An arginine followed by two prolines, offering a positive charge beside a nonpolar surface, marked the binding site on the bacterial spore protein SP21. The binder was an antibody Fv, and residues are numbered sequentially along each chain shown.

Target: MRYRRLTYTYTVTTSLPPWETFARPSVPPTHAWRPDADVFETREAYTVIVDLAGVTEDEVELLLYPNALVVQGARRPPRQEADGVYHVAGIRYGPFRLEVGFASAVVAERVTAHLERGMLRIELPKVGGAR

Starting design: VH: EVKLHQSGAELVNPGASVKISCKAPGYSQKKSRIEWVKQRPGHGLEWIGEINLKNGKTNYNEKFKDKATFTADTSSNTAYMQLSSLTSDDSAVYYCAKLPIRYWGQGTTVTVSS VL: DIELTQSPSSMYASLGERVTITCKASQDINLFLNWFQQKPGKSPKTLIYHADMFMDGVPSRFSGSGSGQDYSLIISSLEFEDMGIYYCLQSLHPPPTFGGGTKLELK

In silico complex, binder last:
Amino acid sequence: MRYRRLTYTYTVTTSLPPWETFARPSVPPTHAWRPDADVFETREAYTVIVDLAGVTEDEVELLLYPNALVVQGARRPPRQEADGVYHVAGIRYGPFRLEVGFASAVVAERVTAHLERGMLRIELPKVGGAR
Amino acid sequence: EVKLHQSGAELVNPGASVKISCKAPGYSQKKSRIEWVKQRPGHGLEWIGEINLKNGKTNYNEKFKDKATFTADTSSNTAYMQLSSLTSDDSAVYYCAKLPIRYWGQGTTVTVSS
Amino acid sequence: DIELTQSPSSMYASLGERVTITCKASQDINLFLNWFQQKPGKSPKTLIYHADMFMDGVPSRFSGSGSGQDYSLIISSLEFEDMGIYYCLQSLHPPPTFGGGTKLELK
């Protein structure tokens, strides 16, 4: 199995995989869904916004590397009555994982994150960017 | 690193009650749920239930709802489980854990004398 | 309650051998499966959560796979420190339930 870091693509598109298997020689996550996200950049920082509607703070983890961010966790389905039937079941549930690579290194000690109304906002100051 | 610290081993008489504590780190505010698990030699593991340290909400395994009672002290980040009307079947190691069950306490051995 | 059936219930293996432990759920648990290890006299230590995500400090020889009802824990090259009992746990359907365990012993 070939290891490498996520390449720097800020377009999280379904037309091309944003990354190859990396970090561990083990089999990669096979069925974790990928949340939608935006990545915004200034001279001083990156801002990552992740759509995690229905996810609570205790179900989200951030793994920070010098040039990459991993957002992972789980979205649990609602409980339903046993005698009901879904007519439409389009919402993705279960474990999720998002990997975002950055061209510039970030200052881990100054990274902040806030989950509000289902949107996770992460601020990642660049090395050499802050005053 | 999450560290859960449980109270020490208990030797108790049949029919008595025992109260076990589990202290969680104060700075771990995103992971507020404490779960309780019973392990008896040769009988595997059983989930007893959970308590949310922030709001005191409990959820019990139906099998244990008449045996275990959960309380919490939010100022000290401590969860408690009281086991009542003890019998020899209650002799076990009891663990606390954090959600999902990924972090485990060191265990509390309860021995109910014959 | 969801039943988790682990196989084998016990096994002997040699150092360096590839070991596979399985866990079958009675219903689809949608990747809400954890693997943990317990050594004699010690508290459990979670290795893998959400089927294939790793706790910090878990050696790279461990891996998890599976979906739906069928899950596996794999040790690519067994080391002496890997001896102990391995359990699976599902957390999707209340109450959370545990597999019966797999005892791994040195041959």
């Amino acid at each position: 199995m070939r290891y490498r870091r996520l390449t720097y693509t800020y377009t999280v598109t379904t037309s091309l995989p944003p990354w190859e298997t990396f970090a561990r020689p083990s089999v990669p996550p096979t069925h974790a869904w990928r949340p939608d996200a935006d990545v915004f950049e200034t001279r001083e920082a990156y801002t990552v916004i992740v759509d995690l509607a229905g996810v609570t703070e205790d179900e989200v983890e951030l793994l920070l590397y010098p040039n990459a961010l991993v957002v992972q966790g789980a979205r649990r389905p609602p409980r339903q009555e046993a005698d009901g039937v879904y007519h439409v079941a389009g919402i993705r549930y279960g474990p999720f994982r998002l990997e975002v690579g950055f061209a510039s290194a970030v200052v881990a000690e100054r990274v902040t994150a806030h989950l509000e109304r289902g949107m996770l906002r992460i601020e990642l100051p660049k090395v050499g960017g802050a005053r | 690193e999450v560290k859960l610290h449980q109270s020490g081993a208990e030797l108790v008489n049949p029919g008595a009650s025992v109260k076990i504590s589990c202290k969680a780190p104060g700075y771990s505010q995103k992971k507020s749920r404490i779960e309780w698990v019973k392990q008896r030699p040769g009988h595997g593991l059983e989930w007893i239930g959970e308590i949310n340290l922030k709001n005191g909400k409990t959820n019990y395994n139906e099998k244990f709802k008449d045996k275990a009672t959960f309380t919490a002290d939010t100022s000290s980040n401590t969860a408690y489980m009281q086991l009542s009307s003890l019998t020899s079947d209650d002799s076990a190691v009891y663990y606390c854990a954090k959600l999902p069950i990924r972090y485990w306490g060191q265990g509390t051995t309860v021995t109910v004398s014959s | 309650d969801i039943e988790l059936t682990q196989s084998p219930s016990s096994m002997y293996a040699s150092l360096g051998e590839r070991v596979t432990i399985t866990c079958k759920a009675s219903q689809d648990i949608n990747l809400f499966l954890n693997w943990f290890q317990q050594k004699p006299g010690k508290s459990p230590k979670t290795l893998i959560y959400h089927a294939d995500m790793f706790m910090d400090g878990v050696p790279s020889r461990f891996s998890g796979s599976g979906s739906g009802q069928d899950y596996s824990l794999i040790i690519s090259s067994l080391e002496f420190e890997d001896m102990g009992i391995y359990y699976c746990l599902q957390s999707l359907h209340p109450p959370p339930t545990f597999g019966g365990g797999t005892k791994l012993e040195l041959k």

Initially, heavy-chain Arg33 and Arg102 formed salt bridges with target Asp58 and Glu61, while the light chain covered the target surface around Arg76 and Pro95. Each mutant was made from the best design so far, called the working design, and compared with it. All structures were computed, and the effect of each substitution was deduced from the predicted interface rather than measured.

## Heavy-chain L99F

Heavy-chain L99F left the modelled interaction about as strong as before and was not kept. In CDR-H3, leucine had only grazed target Asp58, whereas the larger phenylalanine packed against Asp58 and Glu59. The pose shifted, however, and light-chain Ser91 lost a hydrogen bond to target Arg76, which may have offset the gain.

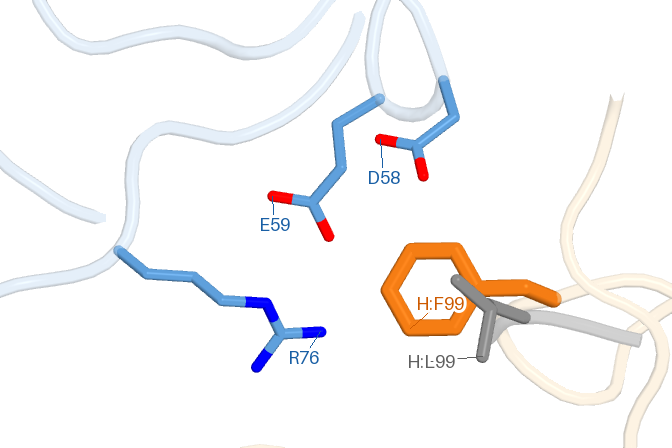
Heavy-chain L99F, with the old side chain in gray, the new one in orange, and target Asp58, Glu59 and Arg76 in blue. The close-ups each come from a single predicted structure, whose polar contacts are dashed; some don't hold up in repeat predictions, and the text doesn't count them.

## Heavy-chain K30Y

With heavy-chain K30Y, the modelled interface deteriorated. The CDR-H1 lysine had rested against target Glu57, but tyrosine found no stable partner. As the binder moved, light-chain Met53 reached target Pro29, while light-chain contacts with target Arg76, Arg79 and Pro95 were lost. A positive side chain probably suited this acidic edge better, and the mutant was dropped.

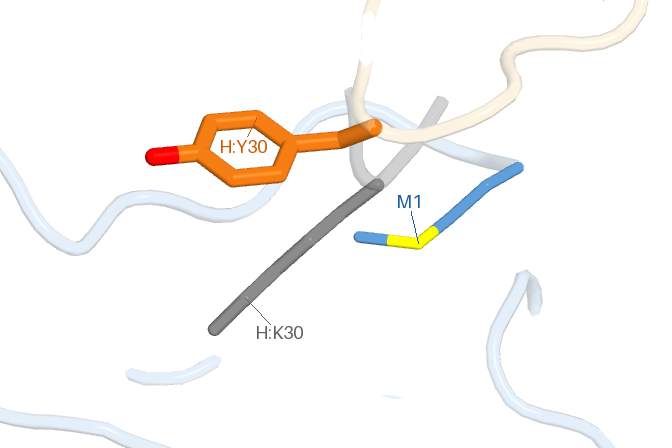
Heavy-chain K30Y near target Met1, with the old binder laid onto the new pose.

## Heavy-chain P100D and light-chain Y49D

Heavy-chain P100D with light-chain Y49D was predicted to weaken binding greatly, leaving no reliable pose, and was discarded. The proline had only brushed target Arg76, but the framework tyrosine had packed on target Glu61 and hydrogen-bonded to Glu61 and Gln72. Aspartate there would be shorter and might repel Glu61, though either substitution could have contributed.

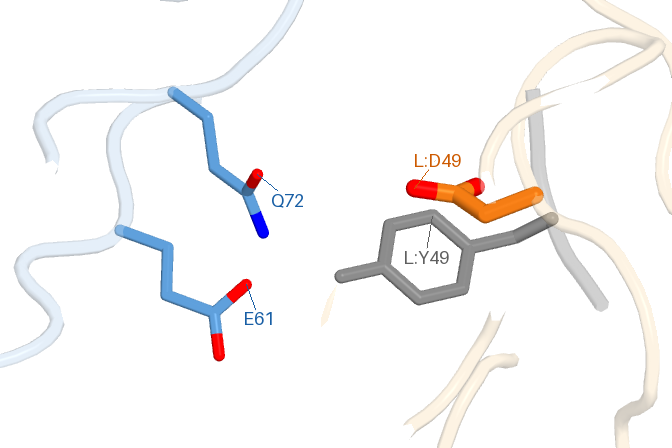
Light-chain Y49D beside target Glu61 and Gln72.

## Heavy-chain L99N and R102G

The modelled interaction became far weaker with heavy-chain L99N and R102G, which were rejected. No dependable pose emerged. Glycine could not replace the CDR-H3 arginine's salt bridge to target Glu61, plausibly a greater loss than the leucine's glancing contact with Asp58, but the two were not tested apart.

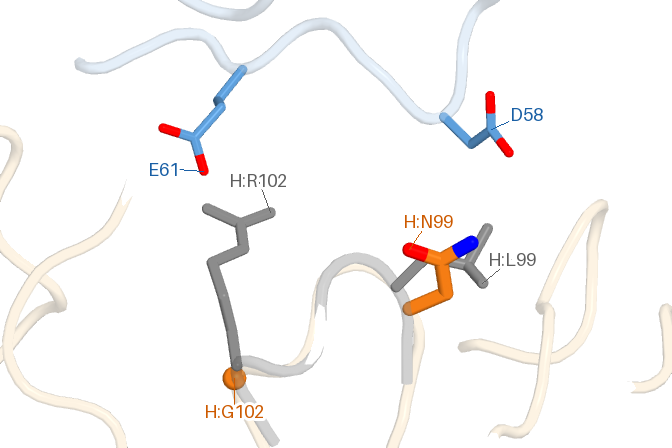
Heavy-chain R102G and L99N, laid onto the earlier pose, with target Asp58 and Glu61.

## Heavy-chain K31M and R102K

Heavy-chain K31M and R102K made no appreciable difference to the modelled interface and were not adopted. Lysine preserved the salt bridge to target Glu61, suggesting that either positive side chain could serve. Methionine gave up a marginal contact with target Asp58, against which heavy-chain Leu99 now packed. Packing on target Glu57 and Arg79 also lapsed.

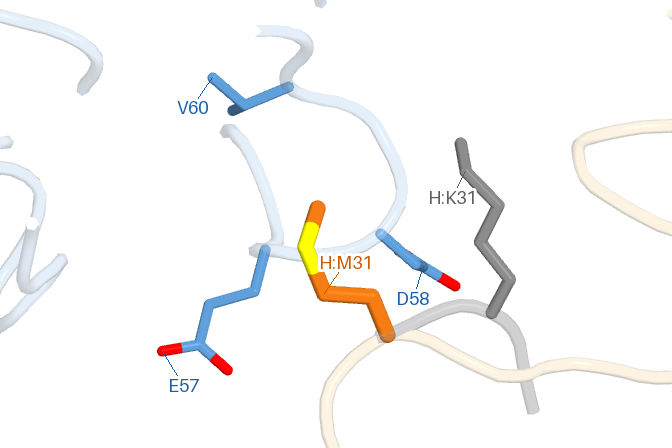
Heavy-chain K31M near target Glu57, Asp58 and Val60.

## Light-chain F32R and D52W

Combining light-chain F32R and D52W made the modelled interface deteriorate sharply, with no trustworthy pose, so both were abandoned. The CDR-L1 phenylalanine had lain across target Ala74, Arg76, Gly94 and Pro95. Arginine would remove that ring and bring a like charge near Arg76. Tryptophan might also have crowded target Pro28, Pro29 and Thr30, which the CDR-L2 aspartate had just skimmed.

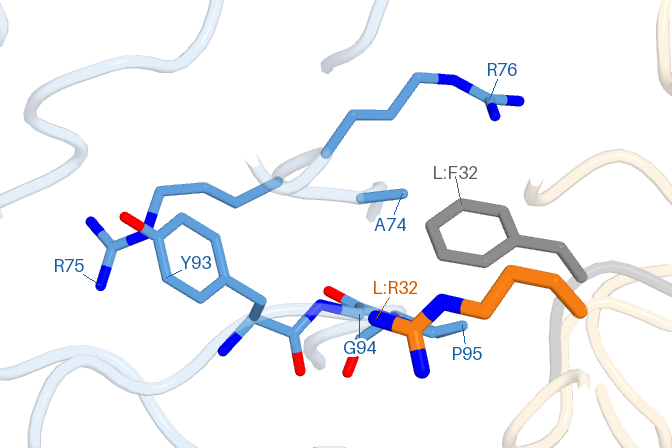
Light-chain F32R, laid onto the earlier pose, among target Ala74, Arg76, Gly94 and Pro95.

## Light-chain M53F and H93Y

Light-chain M53F and H93Y were predicted to strengthen binding and became part of the working design. In CDR-L2, methionine had packed only on target Gln72, while phenylalanine also covered Ala32 and Pro95, nonpolar surfaces suited to a ring. The CDR-L3 tyrosine made faint contact with target Arg76, where histidine had had no steady partner. Arg76 also traded a hydrogen bond to light-chain Ser91 for one to the backbone of light-chain Leu92. The added packing was a plausible cause, but was not isolated.

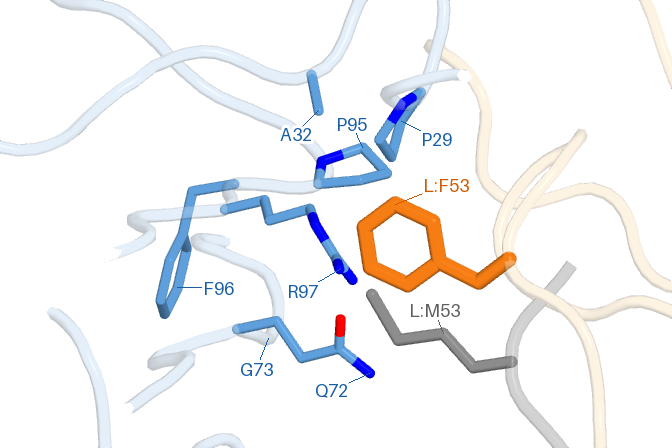
Light-chain M53F with target Ala32, Gln72 and Pro95 among its neighbors.

## Light-chain L31D

Light-chain L31D alone made the modelled interaction much weaker and was not retained. The CDR-L1 leucine had packed against target His31 and Pro95, and with aspartate no convincing pose remained. The site probably needed a nonpolar side chain, since burying a carboxylate against proline strips away water without supplying a partner.

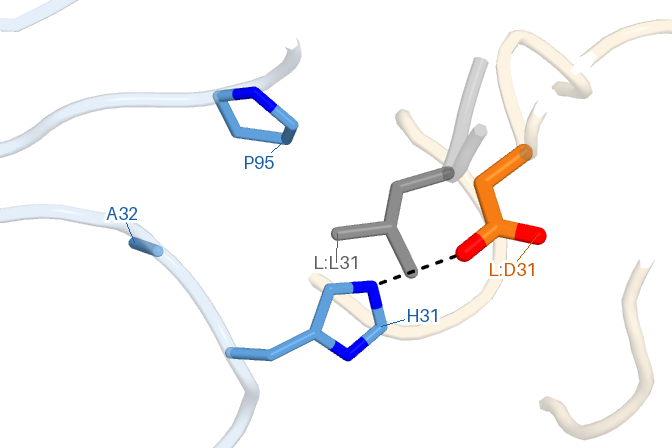
Light-chain L31D beside target His31, Ala32 and Pro95.

## Heavy-chain P100Y

The modelled interface improved with heavy-chain P100Y, which was carried forward. Proline had made no lasting contact in the working design, whereas tyrosine packed against target Glu59 and Arg76. Its long, flat side chain seemed well suited to spanning that gap.

The pose shifted too. Heavy-chain Leu99 packed on target Asp58, light-chain Asn30 hydrogen-bonded to the backbone of target Tyr93, and light-chain Asp56 left target Tyr3 for a salt bridge with Arg4. Heavy-chain Arg33 lost its salt bridge to Asp58, and light-chain Leu92 its bond to Arg76.

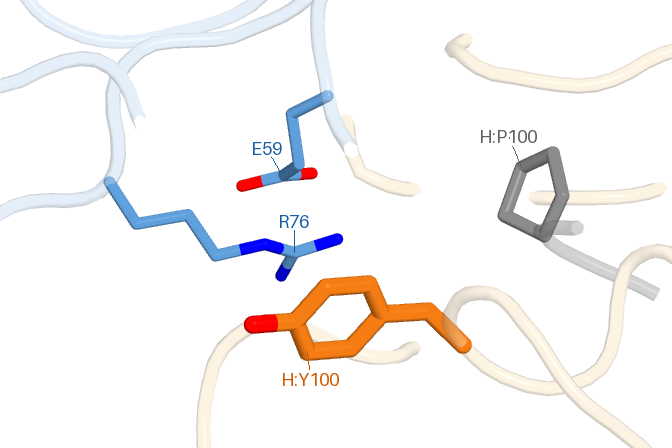
Heavy-chain P100Y with target Glu59 and Arg76.

## Light-chain N30I and D52S

With light-chain N30I and D52S, the modelled interaction got stronger, and both were kept. Isoleucine exchanged the CDR-L1 asparagine's bond to the target Tyr93 backbone for nonpolar packing on Pro77. Serine made no steady contact, where aspartate had grazed target His31.

In the shifted pose, light-chain Tyr93 packed on target Arg79, and the backbone of light-chain Pro94 hydrogen-bonded to it. This closer fit to the loop may have outweighed lost contacts with target Arg4, Arg76 and Pro95.

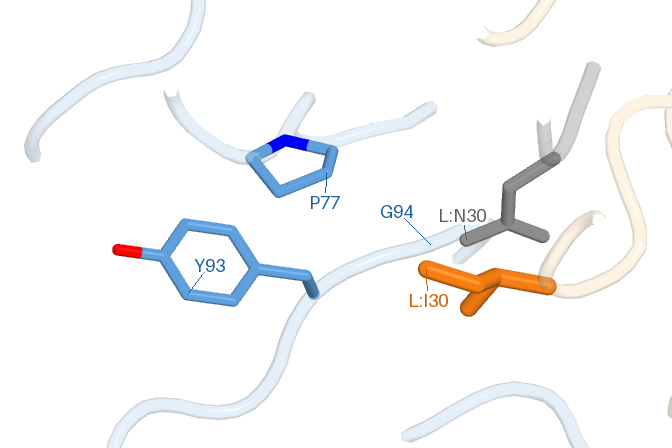
Light-chain N30I near target Pro77, Tyr93 and Gly94.

## Heavy-chain Y27E and light-chain Y49N

Heavy-chain Y27E with light-chain Y49N was predicted to weaken binding, and the working design stood. Neither residue at heavy-chain position 27 touched the target consistently. Asparagine lost the light-chain tyrosine's hydrogen bonds to target Glu61 and Gln72 and its packing on Glu61, and the pose moved. Like aspartate earlier, it was probably too short, although neither was tested alone.

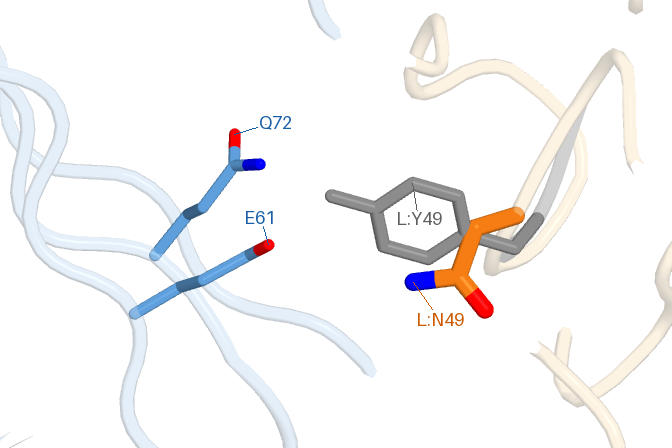
Light-chain Y49N beside target Glu61 and Gln72.

## Heavy-chain Y27V and light-chain I30L

Predicted binding held roughly level with heavy-chain Y27V and light-chain I30L, so neither was taken up. Valine, like tyrosine, had no regular target contact. Leucine packed on target Pro77 as isoleucine had, consistent with their similar size and nonpolar character.

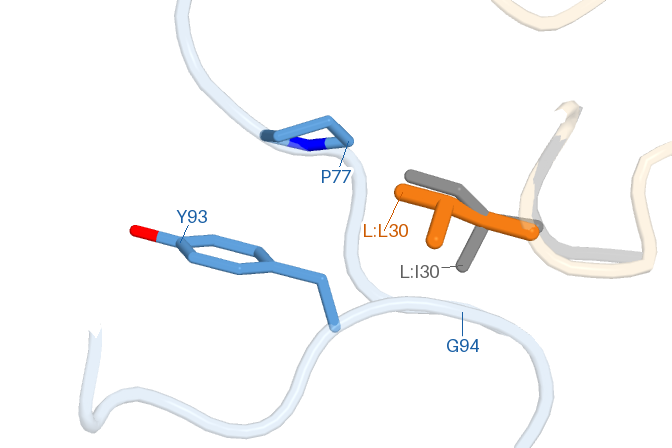
Light-chain I30L near target Pro77, Tyr93 and Gly94.

## Heavy-chain S28L and light-chain I30V

Heavy-chain S28L and light-chain I30V improved the modelled interface and entered the working design. The CDR-H1 leucine lost the serine's contact with target Tyr8, and the smaller valine packed on target Tyr93 instead of Pro77. Those changes alone did not explain the gain. It may have come from new hydrogen bonds nearby: heavy-chain Ser32 engaged target Asp58 through both backbone and side chain, and light-chain Tyr93 bonded to the backbone of target Pro78.

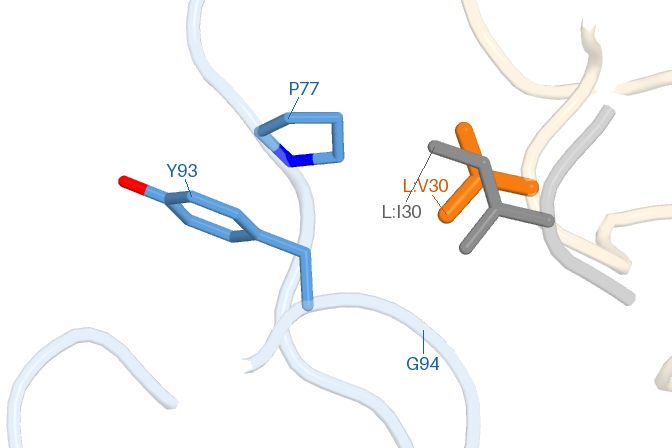
Light-chain I30V near target Pro77, Tyr93 and Gly94.

## Light-chain V30L and F53Y

The modelled interaction got weaker with light-chain V30L and F53Y, and the pair was set aside. Leucine packed on target Pro77 in place of Tyr93. Tyrosine kept the phenylalanine's contacts with target Pro29 and Gln72 and hydrogen-bonded to the Phe96 backbone, but lost Ala32 and Pro95. Light-chain His50 also came away from target Ala74. The new bond may not have repaid the lost packing, though the leucine could share responsibility.

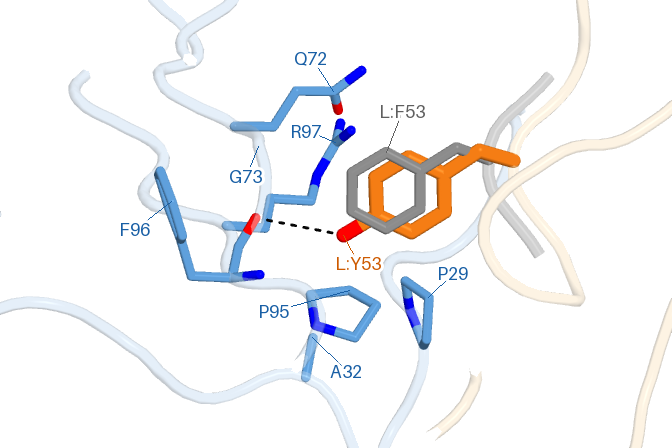
Light-chain F53Y among target Pro29, Ala32, Gln72, Pro95 and Phe96.

## Heavy-chain Y100H and R102A

Heavy-chain Y100H and R102A caused the modelled interface to deteriorate and were not kept. Histidine hydrogen-bonded to target Arg76 but lacked the tyrosine's packing on Glu59 and Arg76. Alanine, short and uncharged, lost the salt bridge to target Glu61. Either loss could have accounted for the decline.

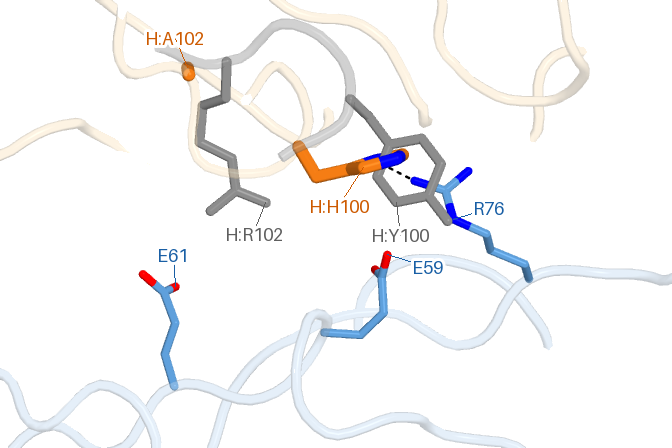
Heavy-chain Y100H and R102A with target Glu59, Glu61 and Arg76.

## Light-chain L92Q

Light-chain L92Q was predicted to weaken binding, so leucine stayed. Both side chains packed on target Pro77, but the neighboring light-chain Tyr93 and Pro94 lost their hydrogen bonds to target Pro78 and Arg79. New packing on Pro77 and Arg79 and a restored bond to Arg76 did not compensate. Leucine may have seated CDR-L3 against the proline better than polar glutamine did.

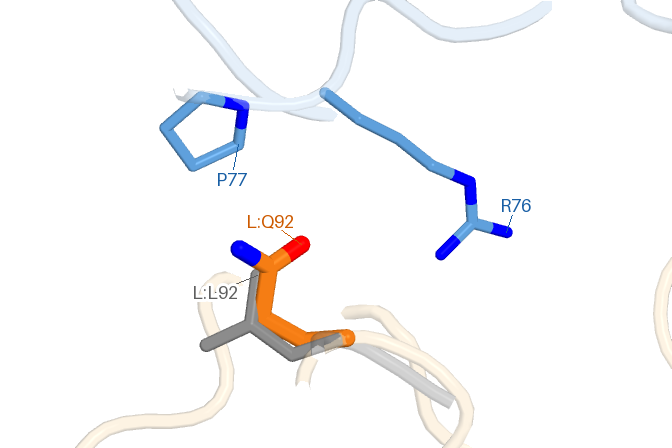
Light-chain L92Q beside target Arg76 and Pro77.

## Light-chain L92P and Y93E

With light-chain L92P and Y93E, the modelled interaction became far weaker, and the mutant was rejected. Proline lost the leucine's packing on target Pro77 and only skimmed Arg76. Glutamate still packed on target Arg79 but formed no salt bridge, and it lost the tyrosine's packing and hydrogen bond at Pro78. Light-chain Phe53 also left target Ala32. Together, the substitutions seemed to spoil the fit of CDR-L3 to the proline-rich loop.

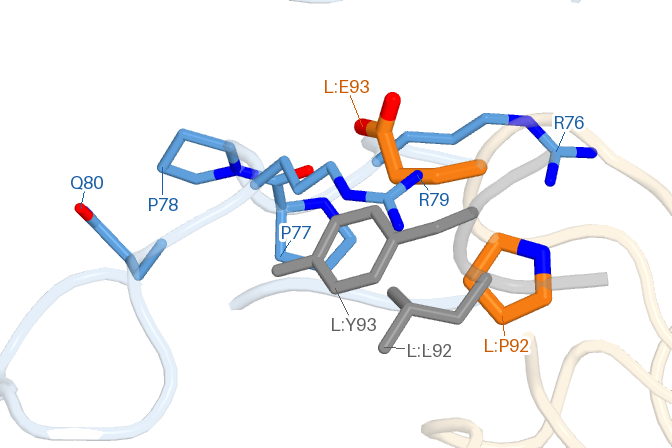
Light-chain Y93E and L92P along the target loop from Arg76 to Gln80.

## What the predictions favored

The best design carried heavy-chain S28L and P100Y and light-chain N30V, D52S, M53F and H93Y. Its interface was confidently modelled, and its predicted binding was far stronger than at the start.

Final design: VH: EVKLHQSGAELVNPGASVKISCKAPGYLQKKSRIEWVKQRPGHGLEWIGEINLKNGKTNYNEKFKDKATFTADTSSNTAYMQLSSLTSDDSAVYYCAKLYIRYWGQGTTVTVSS VL: DIELTQSPSSMYASLGERVTITCKASQDIVLFLNWFQQKPGKSPKTLIYHASFFMDGVPSRFSGSGSGQDYSLIISSLEFEDMGIYYCLQSLYPPPTFGGGTKLELK

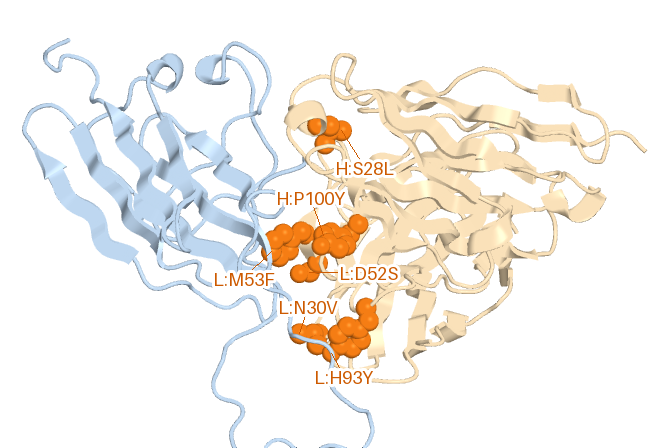
The final complex, with the target in pale blue, the binder in pale orange, and side chains that differ from the start as orange spheres.

Around target Pro95, the predictions favored nonpolar cover from light-chain Leu31 and Phe53, with light-chain Phe32 over Ala74, Arg76 and Gly94. Along the target's proline-rich loop, they favored light-chain Leu92 against Pro77 and light-chain Tyr93 against Pro78 and Arg79, with a small nonpolar side chain at light-chain position 30 nearby. At the acidic edge, the preferred arrangement had heavy-chain Tyr100 spanning target Glu59 and Arg76, a positive side chain at heavy-chain position 102 meeting Glu61, and light-chain Tyr49 reaching Glu61 and Gln72.

Single substitutions argued most clearly against aspartate at light-chain position 31, and also against glutamine at light-chain position 92 and tyrosine at heavy-chain position 30. Paired substitutions suggested, less certainly, avoiding a charge in place of light-chain Phe32, a short side chain in place of light-chain Tyr49, and loss of the charge at heavy-chain position 102.